Q: How does a nanobody grip a patch of bacterial thioredoxin that mixes an aromatic ring with polar backbone and acidic side chains? It has to cover the greasy parts while finding partners for any polar groups it shields from water.

The target sequence is: MGANVVEINDTNFQAEVISSDQPVLVDFWAPWCGPCRKIAPMIDELASENVGKAKVGKVNVDDSQSSAMQYGIEAIPTLIIFHKGQPVQRFQGIPNKARVQEALDAAKA

The starting nanobody is: QLQLVESGGGLVQAGGSMRLSCAASRNIINFPLGWHRQAPGKQRELVAKIVDTGTDYADSVKGRFTISRDNTKNTVYLQMNSLKVEDTAVYYCAAGSIYSGRIYWGQGTQVTVSS

A model of the two together, with the target as the first chain:
């Protein structure tokens, strides 16, 4: 997990995601998931490139079933962008980095 | 796709043992496998998992529960020893596709531990 990526779980989801003043990109993942590991460098890059503009965090679905169930996570990776506590964009599978960045840019206040 | 069916649950006295089984509809050799549980009024939690790098357990069951699999029978097991009343829950079998990331769940089996 990169230095700019926030570890999010069922206990801090409200504070880190719902109550955030910035857009939040949440990567729902698990260590056993091949595609999840494939996009991990892209997630790290997005986090470092958006410091001060957006938050990037990861939720390990093995450890945070309540959050995964609440947002209907049936496959991983799933990326959800939150703005003012509401999901505004969703990507399932291996997304294009530029498309994710565009969605983050669109979500800022 | 992949169907999972749990069995082996029921009523057991505290201190007793029980073995849960989860039959898969196809070969499970390359699937991460796990058992989860949900007690009344609680969130669903991971109990045990098997992945390529080995097994892992929730702290609350370490030393008492053992996850295993029999690839020839396409079955995953949870051996539960030294059962406590707080182990009472619906237990769910889960499998993940390492290639697609799809997550498959069984319907659950009730385990009730009486004092």
């Amino acid at each position: 997990m990169g230095a700019n990526v926030v570890e999010i779980n069922d206990t801090n989801f409200q504070a880190e995601v719902i109550s955030s003043d910035q857009p939040v990109l949440v990567d729902f993942w698990a260590p056993w998931c091949g595609p999840c590991r494939k996009i991990a460098p892209m997630i790290d890059e997005l986090a470092s490139e958006n410091v001060g503009k957006a938050k990037v965090g990861k939720v390990n679905v093995d450890d945070s079933q309540s959050s995964a169930m609440q947002y209907g996570i049936e496959a991983i990776p799933t990326l959800i962008i939150f703005h003012k506590g509401q999901p505004v964009q969703r990507f399932q599978g291996i997304p294009n980095k530029a498309r994710v960045q565009e969605a983050l840019d669109a979500a800022k206040a | 796709q992949l169907q999972l069916v749990e069995s082996g649950g029921g009523l057991v006295q505290a201190g007793g043992s029980m073995r849960l089984s989860c039959a898969a509809s196809r070969n499970i050799i390359n699937f991460p496998l796990g058992w989860h549980r949900q007690a009344p009024g609680k969130q669903r939690e991971l109990v045990a998992k098997i992945v390529d790098t080995g097994t892992d357990y929730a702290d609350s069951v370490k030393g008492r529960f053992t996850i295993s699999r029999d690839n020839t029978k396409n079955t995953v097991y949870l051996q539960m020893n030294s059962l406590k009343v707080e182990d009472t829950a619906v237990y769910y079998c889960a499998a993940g596709s390492i290639y697609s990331g799809r997550i498959y769940w069984g319907q659950g089996t009730q385990v009730t531990v009486s004092s």

A: In the starting model, CDR1 and CDR3 lie against target Trp32, and CDR3 makes backbone hydrogen bonds with target Gly34, Glu74 and Ile76. CDR2 reaches target Asp62, while the framework meets target Gln65, Ser66 and Met69. All structures and binding outcomes here are computational estimates, and none has been measured. Residues are numbered sequentially along each chain.

Q: Trial 1 changes Tyr99 to His and Gly101 to Ser, both in the binder's CDR3. What happens?

A: The pair is predicted to weaken binding relative to the start, which is the current lead. Tyr99 only brushes target Pro35, while Gly101 bonds backbone to backbone with target Ile76. The variant cannot be placed reliably on the target, so its contacts are unknown and neither edit can be singled out.

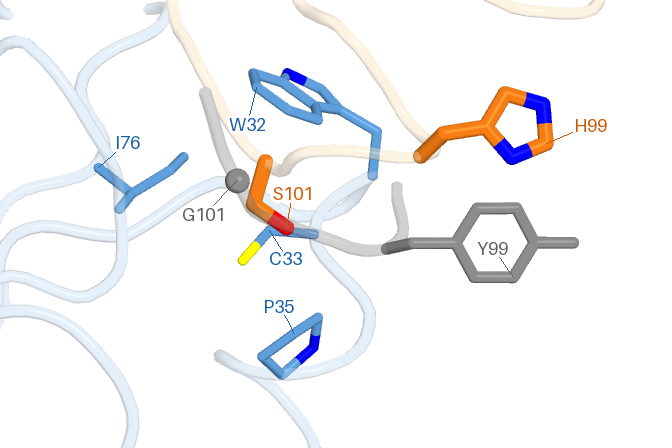
Binder Gly101 to Ser and Tyr99 to His near target Trp32, Pro35 and Ile76, with old side chains gray, new ones orange and target residues blue. Each close-up shows one of several predicted models, with close polar atoms joined by dashes; only those that persist from model to model count as bonds in the text.

Q: Trial 2 combines Pro32 to Phe in CDR1 with Ile103 to Arg in CDR3. How does it fare?

A: It is expected to reduce affinity. Binder Pro32 and Ile103 both rest against target Trp32, and Ile103 also shares a backbone hydrogen bond with target Glu74. No dependable complex emerges for the variant. A large ring and a long, charged side chain may fit poorly where compact hydrocarbon meets the tryptophan.

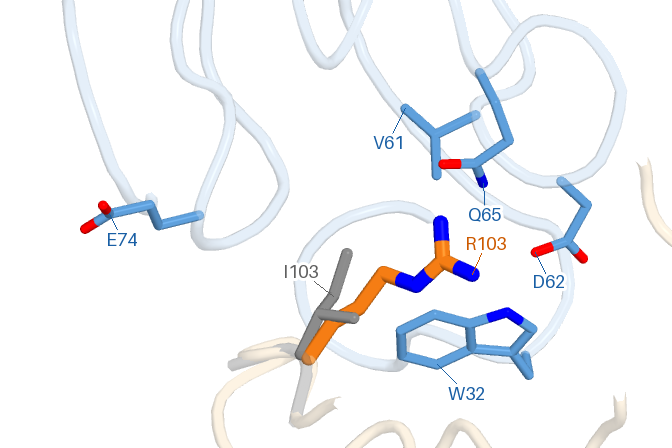
Binder Ile103 to Arg, laid onto the current lead's pose, with target Trp32, Val61, Asp62 and Glu74.

Q: What about trial 3, Gly96 to Tyr and Arg102 to Gly in CDR3?

A: That is computed to be unfavorable. Gly96 grazes target Trp32, and Arg102 lightly touches target Glu74 and Ala75. The variant's position is uncertain, but adding bulk at one point and flexibility at another could disturb the loop's shape.

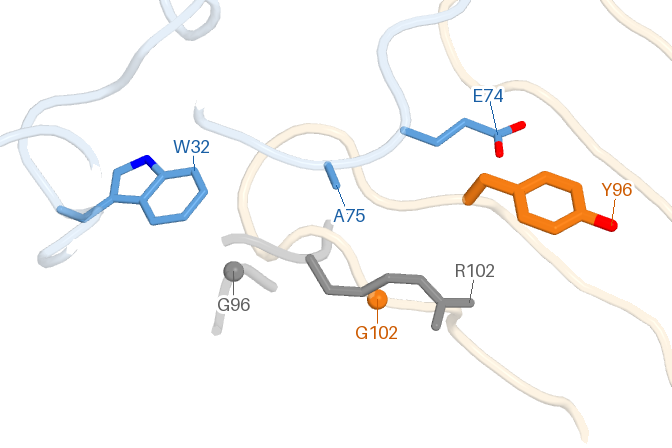
Binder Arg102 to Gly and Gly96 to Tyr beside target Trp32, Glu74 and Ala75.

Q: In trial 4, the binder edits are Pro32 to Val, Gly96 to Leu and Gly101 to Thr. What is the prediction?

A: Together they are expected to hurt. The first two positions border target Trp32, and the third bonds to the backbone of target Ile76. No trustworthy arrangement replaces these contacts. Glycine fits tight spaces and unusual backbone angles, so losing two glycines is a plausible cause.

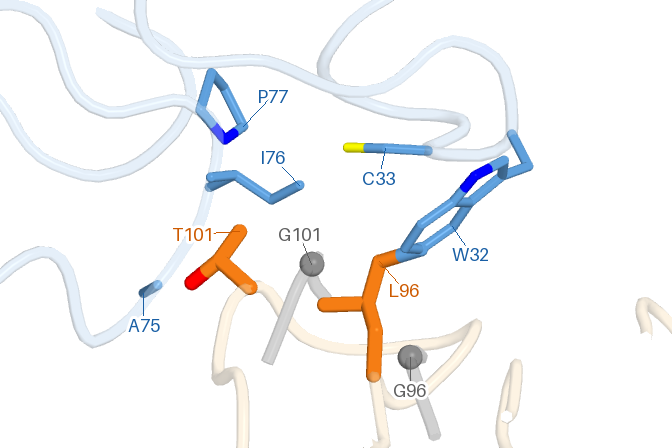
Binder Gly101 to Thr and Gly96 to Leu with target Trp32, Cys33 and Ile76.

Q: And trial 5, Tyr99 to Asn with Ser100 to Leu in CDR3?

A: This is predicted to be deleterious. Both original residues skim target Pro35, and Ser100 also just reaches target Ile76. The variant has no clear binding mode, and such faint starting contacts do not explain why.

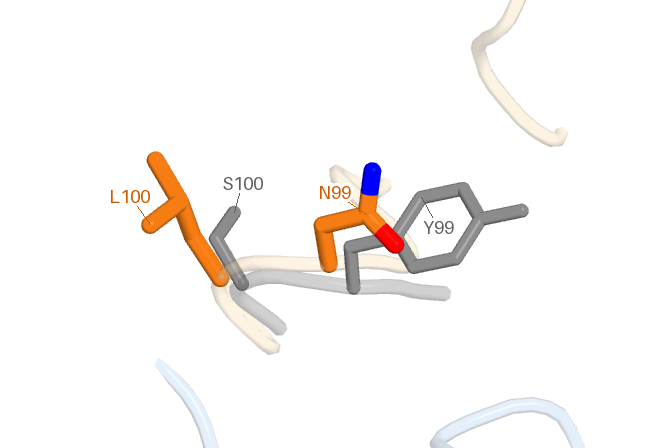
Binder Tyr99 to Asn and Ser100 to Leu, with no target residue close enough to draw.

Q: Trial 6 edits two CDR3 neighbors, Gly96 to Leu and Ser97 to Ile. What follows?

A: The edits are expected to reduce affinity. The two small residues sit at the fringe of target Trp32, and their replacements cannot be located with confidence. Hydrophobic groups often suit a tryptophan, but the loop may lack room for these.

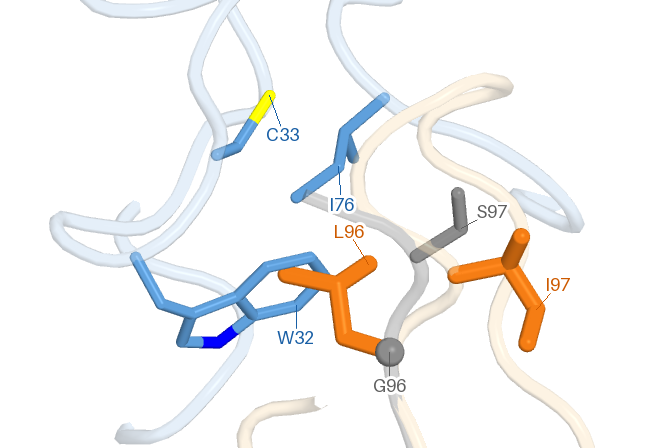
Binder Gly96 to Leu and Ser97 to Ile, overlaid on the current lead's pose, near target Trp32, Cys33 and Ile76.

Q: How does trial 7 do, with binder Gly96 to Arg and Tyr99 to Val?

A: It is predicted to weaken binding. Light contacts with target Trp32 and Pro35, respectively, give way to an unresolved interface. A large residue at binder position 96 again accompanies a loss, though the second edit clouds the cause.

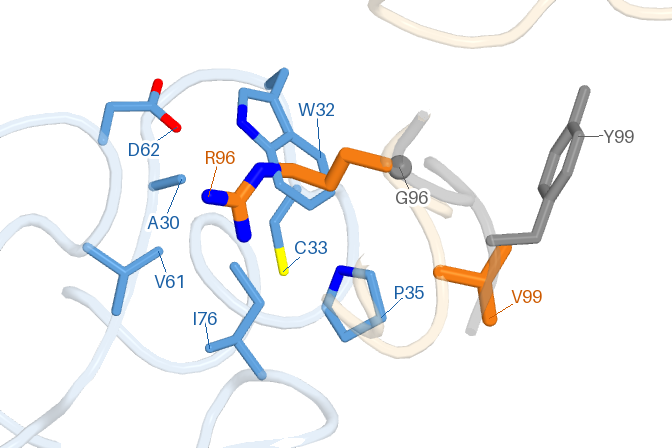
Binder Tyr99 to Val and Gly96 to Arg, laid onto the current lead's pose, with target Trp32, Pro35 and Asp62.

Q: Trial 8 takes Val51 to Glu in CDR2, plus Ser97 to Ile and Gly101 to Phe in CDR3. What is the outcome?

A: The set is computed to be unfavorable, so the start remains the current lead. Val51 and Ser97 graze target Trp32, and Gly101 bonds to target Ile76. Without a reliable model of the variant, charge beside the ring and crowding at that bond are only possible explanations.

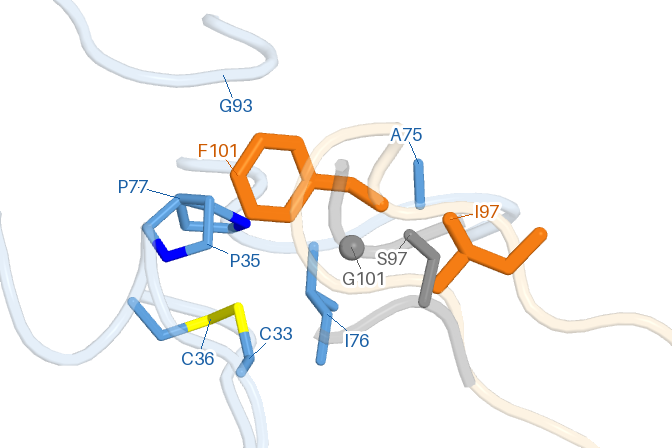
Binder Gly101 to Phe and Ser97 to Ile, overlaid on the current lead's pose, near target Cys33, Pro35 and Ile76.

Q: Trial 9 changes only Ser97 to Asp in CDR3. What does that do?

A: It is expected to enhance affinity greatly, and Asp97 is carried forward in the current lead. Like the serine, the aspartate has only marginal contact with target Trp32, so contacts do not explain the gain. Its carboxylate might help hold the loop in a suitable shape.

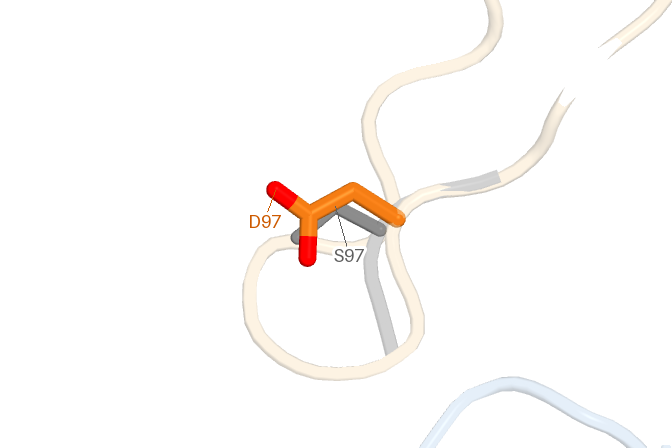
Binder Ser97 to Asp, with no target residue near enough to be shown.

Q: And Gly96 to Met, next door in the binder, in trial 10?

A: That is predicted to be strongly deleterious. The glycine lies just against target Trp32, and with methionine no convincing complex forms in the model. This edit stands alone, so the loss belongs to position 96, which probably needs glycine's small size or backbone freedom.

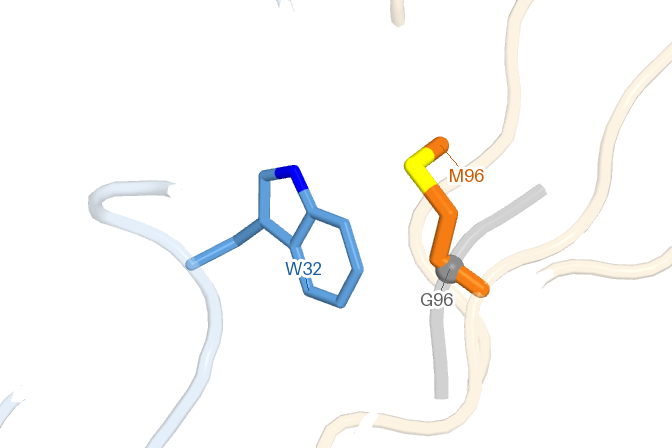
Binder Gly96 to Met beside target Trp32.

Q: Trial 11 combines binder Pro32 to Ala, Tyr99 to Glu and Ile103 to Val. How does it compare?

A: It is predicted to strengthen binding substantially, and all three edits join Asp97 in the current lead. Ala32 and Val103 still lie against target Trp32, and binder Val51 now settles onto that ring too. Val103 keeps the backbone bond to target Glu74 but loses the isoleucine's contact with target Ile76. Glu99, like the tyrosine, only brushes target Pro35. A closer fit around the tryptophan may explain the gain, but no single edit can take credit.

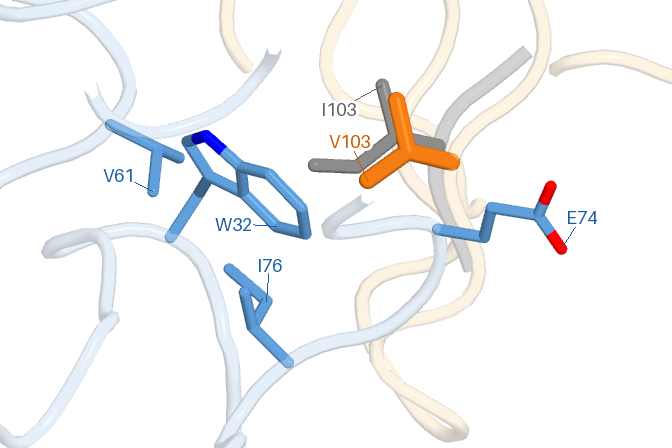
Binder Ile103 to Val with target Trp32, Val61, Glu74 and Ile76.

Q: What does Ser100 to Thr in CDR3 do in trial 12?

A: It is predicted to be neutral and is not kept. Threonine retains the hydroxyl and adds a methyl group, yet either residue merely skims target Pro35 and Ile76.

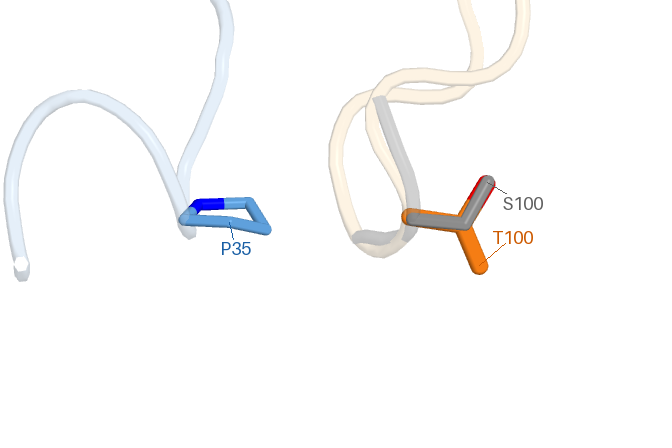
Binder Ser100 to Thr beside target Pro35.

Q: Trial 13 has Gly54 to Lys in CDR2, with Gly96 to Ala and Val103 to Ile in CDR3. What results?

A: The combination is expected to hurt considerably. Neither residue at binder position 54 has a consistent target contact. Ala96 presses on target Trp32 more than glycine does, while residue 103 leaves that ring and lies against target Glu74, keeping its backbone bond. Even a methyl group at position 96 may shift the loop, so a new contact need not mean a better fit.

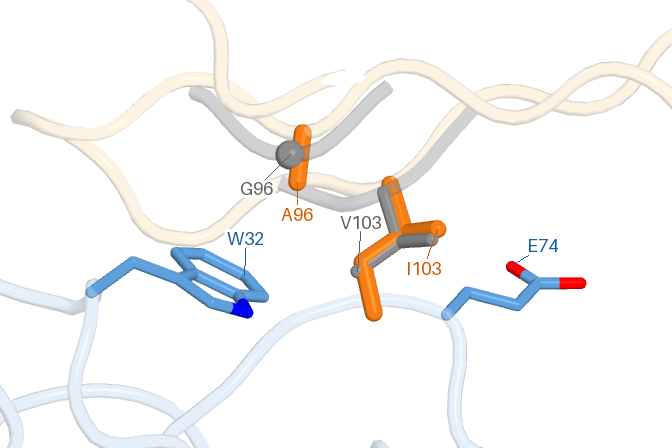
Binder Val103 to Ile and Gly96 to Ala with target Trp32 and Glu74.

Q: What about trial 14, Lys49 to Glu in CDR2 with Gly101 to Asn and Arg102 to Tyr in CDR3?

A: It is computed to be highly unfavorable. In the current lead, Lys49 forms a salt bridge with target Asp62, Gly101 bonds to target Ile76, and Arg102 grazes target Glu74 and Ala75. The variant's placement is unreliable. Glutamate could repel the aspartate, and asparagine could strain the loop.

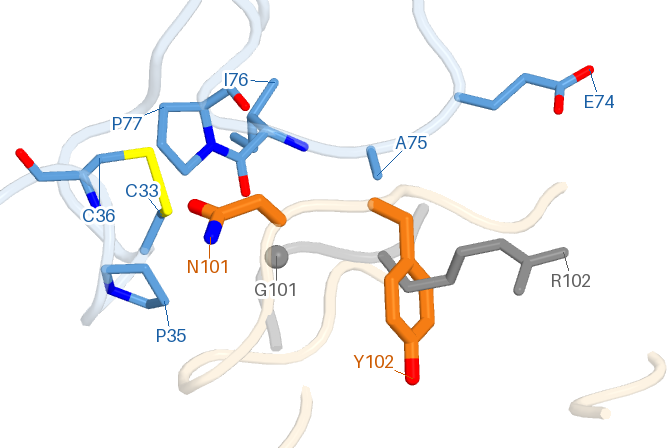
Binder Gly101 to Asn and Arg102 to Tyr, laid onto the current lead's pose, near target Pro35, Glu74, Ala75 and Ile76.

Q: Trial 15 changes Lys49 to Tyr and Val51 to Trp in CDR2, and Ile98 to Val in CDR3. How does it turn out?

A: These edits are expected to reduce affinity sharply. Val51 and Ile98 both lean on target Trp32, and Ile98 makes a backbone hydrogen bond with target Gly34. The new contacts cannot be assigned, but tyrosine lacks the lysine's charge for pairing with target Asp62, and tryptophan may overfill the valine's space.

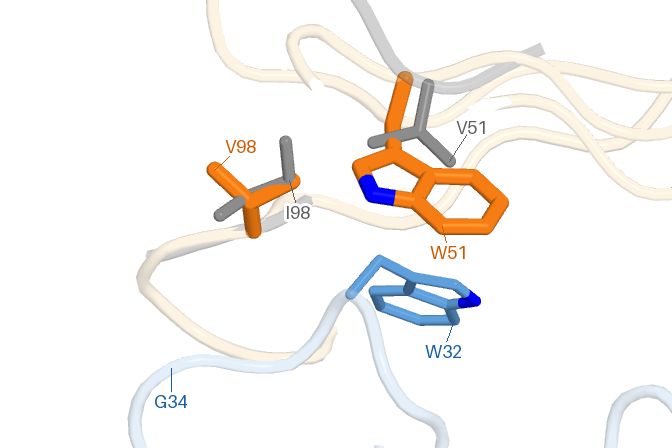
Binder Ile98 to Val and Val51 to Trp with target Trp32 and Gly34.

Q: And trial 16, binder Ala32 to Val with Ile98 to Val?

A: The pair is predicted to weaken binding markedly. Both positions still meet target Trp32, and the backbone bond to target Gly34 survives, but binder Val51 loses its close contact with the ring. Adding bulk at one position and trimming it at another may alter how the loops sit around the tryptophan.

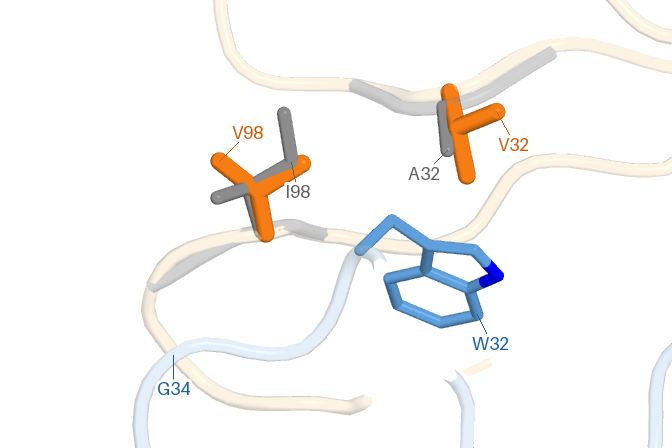
Binder Ile98 to Val and Ala32 to Val near target Trp32 and Gly34.

Q: Trial 17 pairs binder Lys49 to Asn with Arg102 to Met. What is expected?

A: It is expected to hurt. The salt bridge to target Asp62 dwindles to a faint touch from the shorter, uncharged Asn49. Met102 grazes target Glu74 and Ala75 just as arginine does. The lost charge pair is the likelier cause, although neither edit is tested alone.

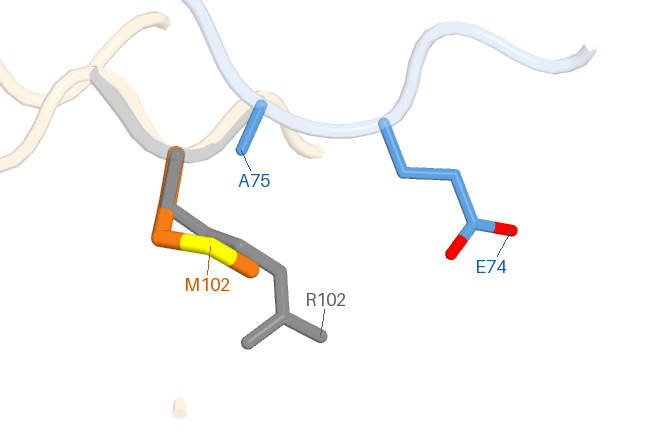
Binder Arg102 to Met beside target Glu74 and Ala75.

Q: Trial 18 is Gly101 to Thr in CDR3 by itself. How does it do?

A: It is computed to be very unfavorable. Gly101 pairs with the backbone of target Ile76, and the threonine variant finds no well-defined position on the target. The bond itself needs no side chain, so the likely problem is that a side chain blocks the close approach or the bend it requires. That fits the losses in variants carrying serine, phenylalanine or asparagine here.

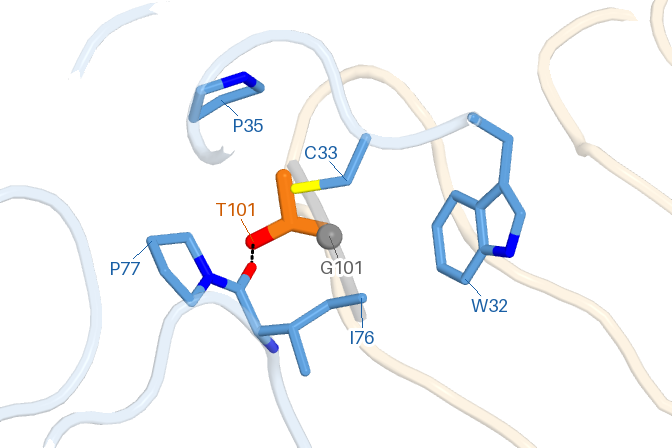
Binder Gly101 to Thr with target Trp32, Pro35, Ile76 and Pro77.

Q: Trial 19 combines Ser100 to Thr and Val103 to Ile in CDR3. What happens?

A: The pair is expected to help, and both edits enter the current lead. Thr100 still only skims target Pro35 and Ile76. The longer Ile103 adds hydrophobic contact with target Ile76 while keeping both the contact with target Trp32 and the backbone bond to target Glu74. Since Thr100 alone is predicted to be neutral, isoleucine probably supplies the gain. If so, the outcomes of trials 11 and 13 likely reflect their other edits.

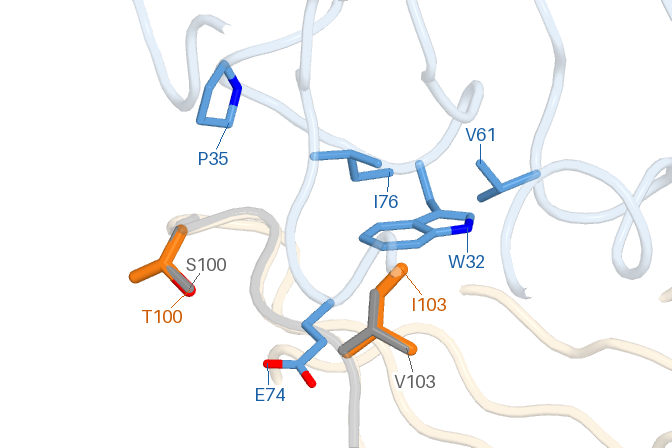
Binder Val103 to Ile and Ser100 to Thr with target Trp32, Pro35, Glu74 and Ile76.

Q: Which design is best overall?

A: The one from trial 19, which is predicted to bind far better than the start and has a confidently modelled interface. Its net edits are Pro32 to Ala, Ser97 to Asp, Tyr99 to Glu and Ser100 to Thr.

Its sequence is: QLQLVESGGGLVQAGGSMRLSCAASRNIINFALGWHRQAPGKQRELVAKIVDTGTDYADSVKGRFTISRDNTKNTVYLQMNSLKVEDTAVYYCAAGDIETGRIYWGQGTQVTVSS

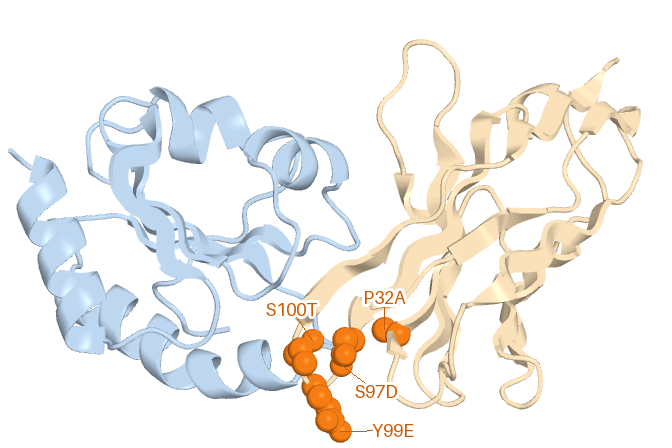
The whole final complex, with the target pale blue, the binder pale orange and side chains that differ from the start as orange spheres.

Q: So what does this target want from a binder?

A: The predictions favor a close-fitting aliphatic surround for target Trp32, supplied by binder Ala32, Val51 and Ile103, with the last also reaching target Ile76. They favor a CDR3 whose backbone pairs with the target's: binder Ile98 with target Gly34, Gly101 with target Ile76, and Ile103 with target Glu74. Aspartate is favored at binder position 97 despite little direct contact, whereas Glu99 is supported only as part of a group.

Nearby, the favored models keep a positive binder Lys49 against target Asp62, with binder Leu46 alongside. Framework His36 and Trp105 rest on target Gln65, Gln43 hydrogen bonds to target Ser66, and Arg44 lies against target Met69, though no trial varies these framework residues.

The predictions argue most clearly against replacing binder Gly96 or Gly101. More tentatively, because the evidence comes from combined edits, they disfavor removing the charge of binder Lys49, shortening Ile98, or putting bulky or charged side chains in place of the aliphatic ones around the target's tryptophan.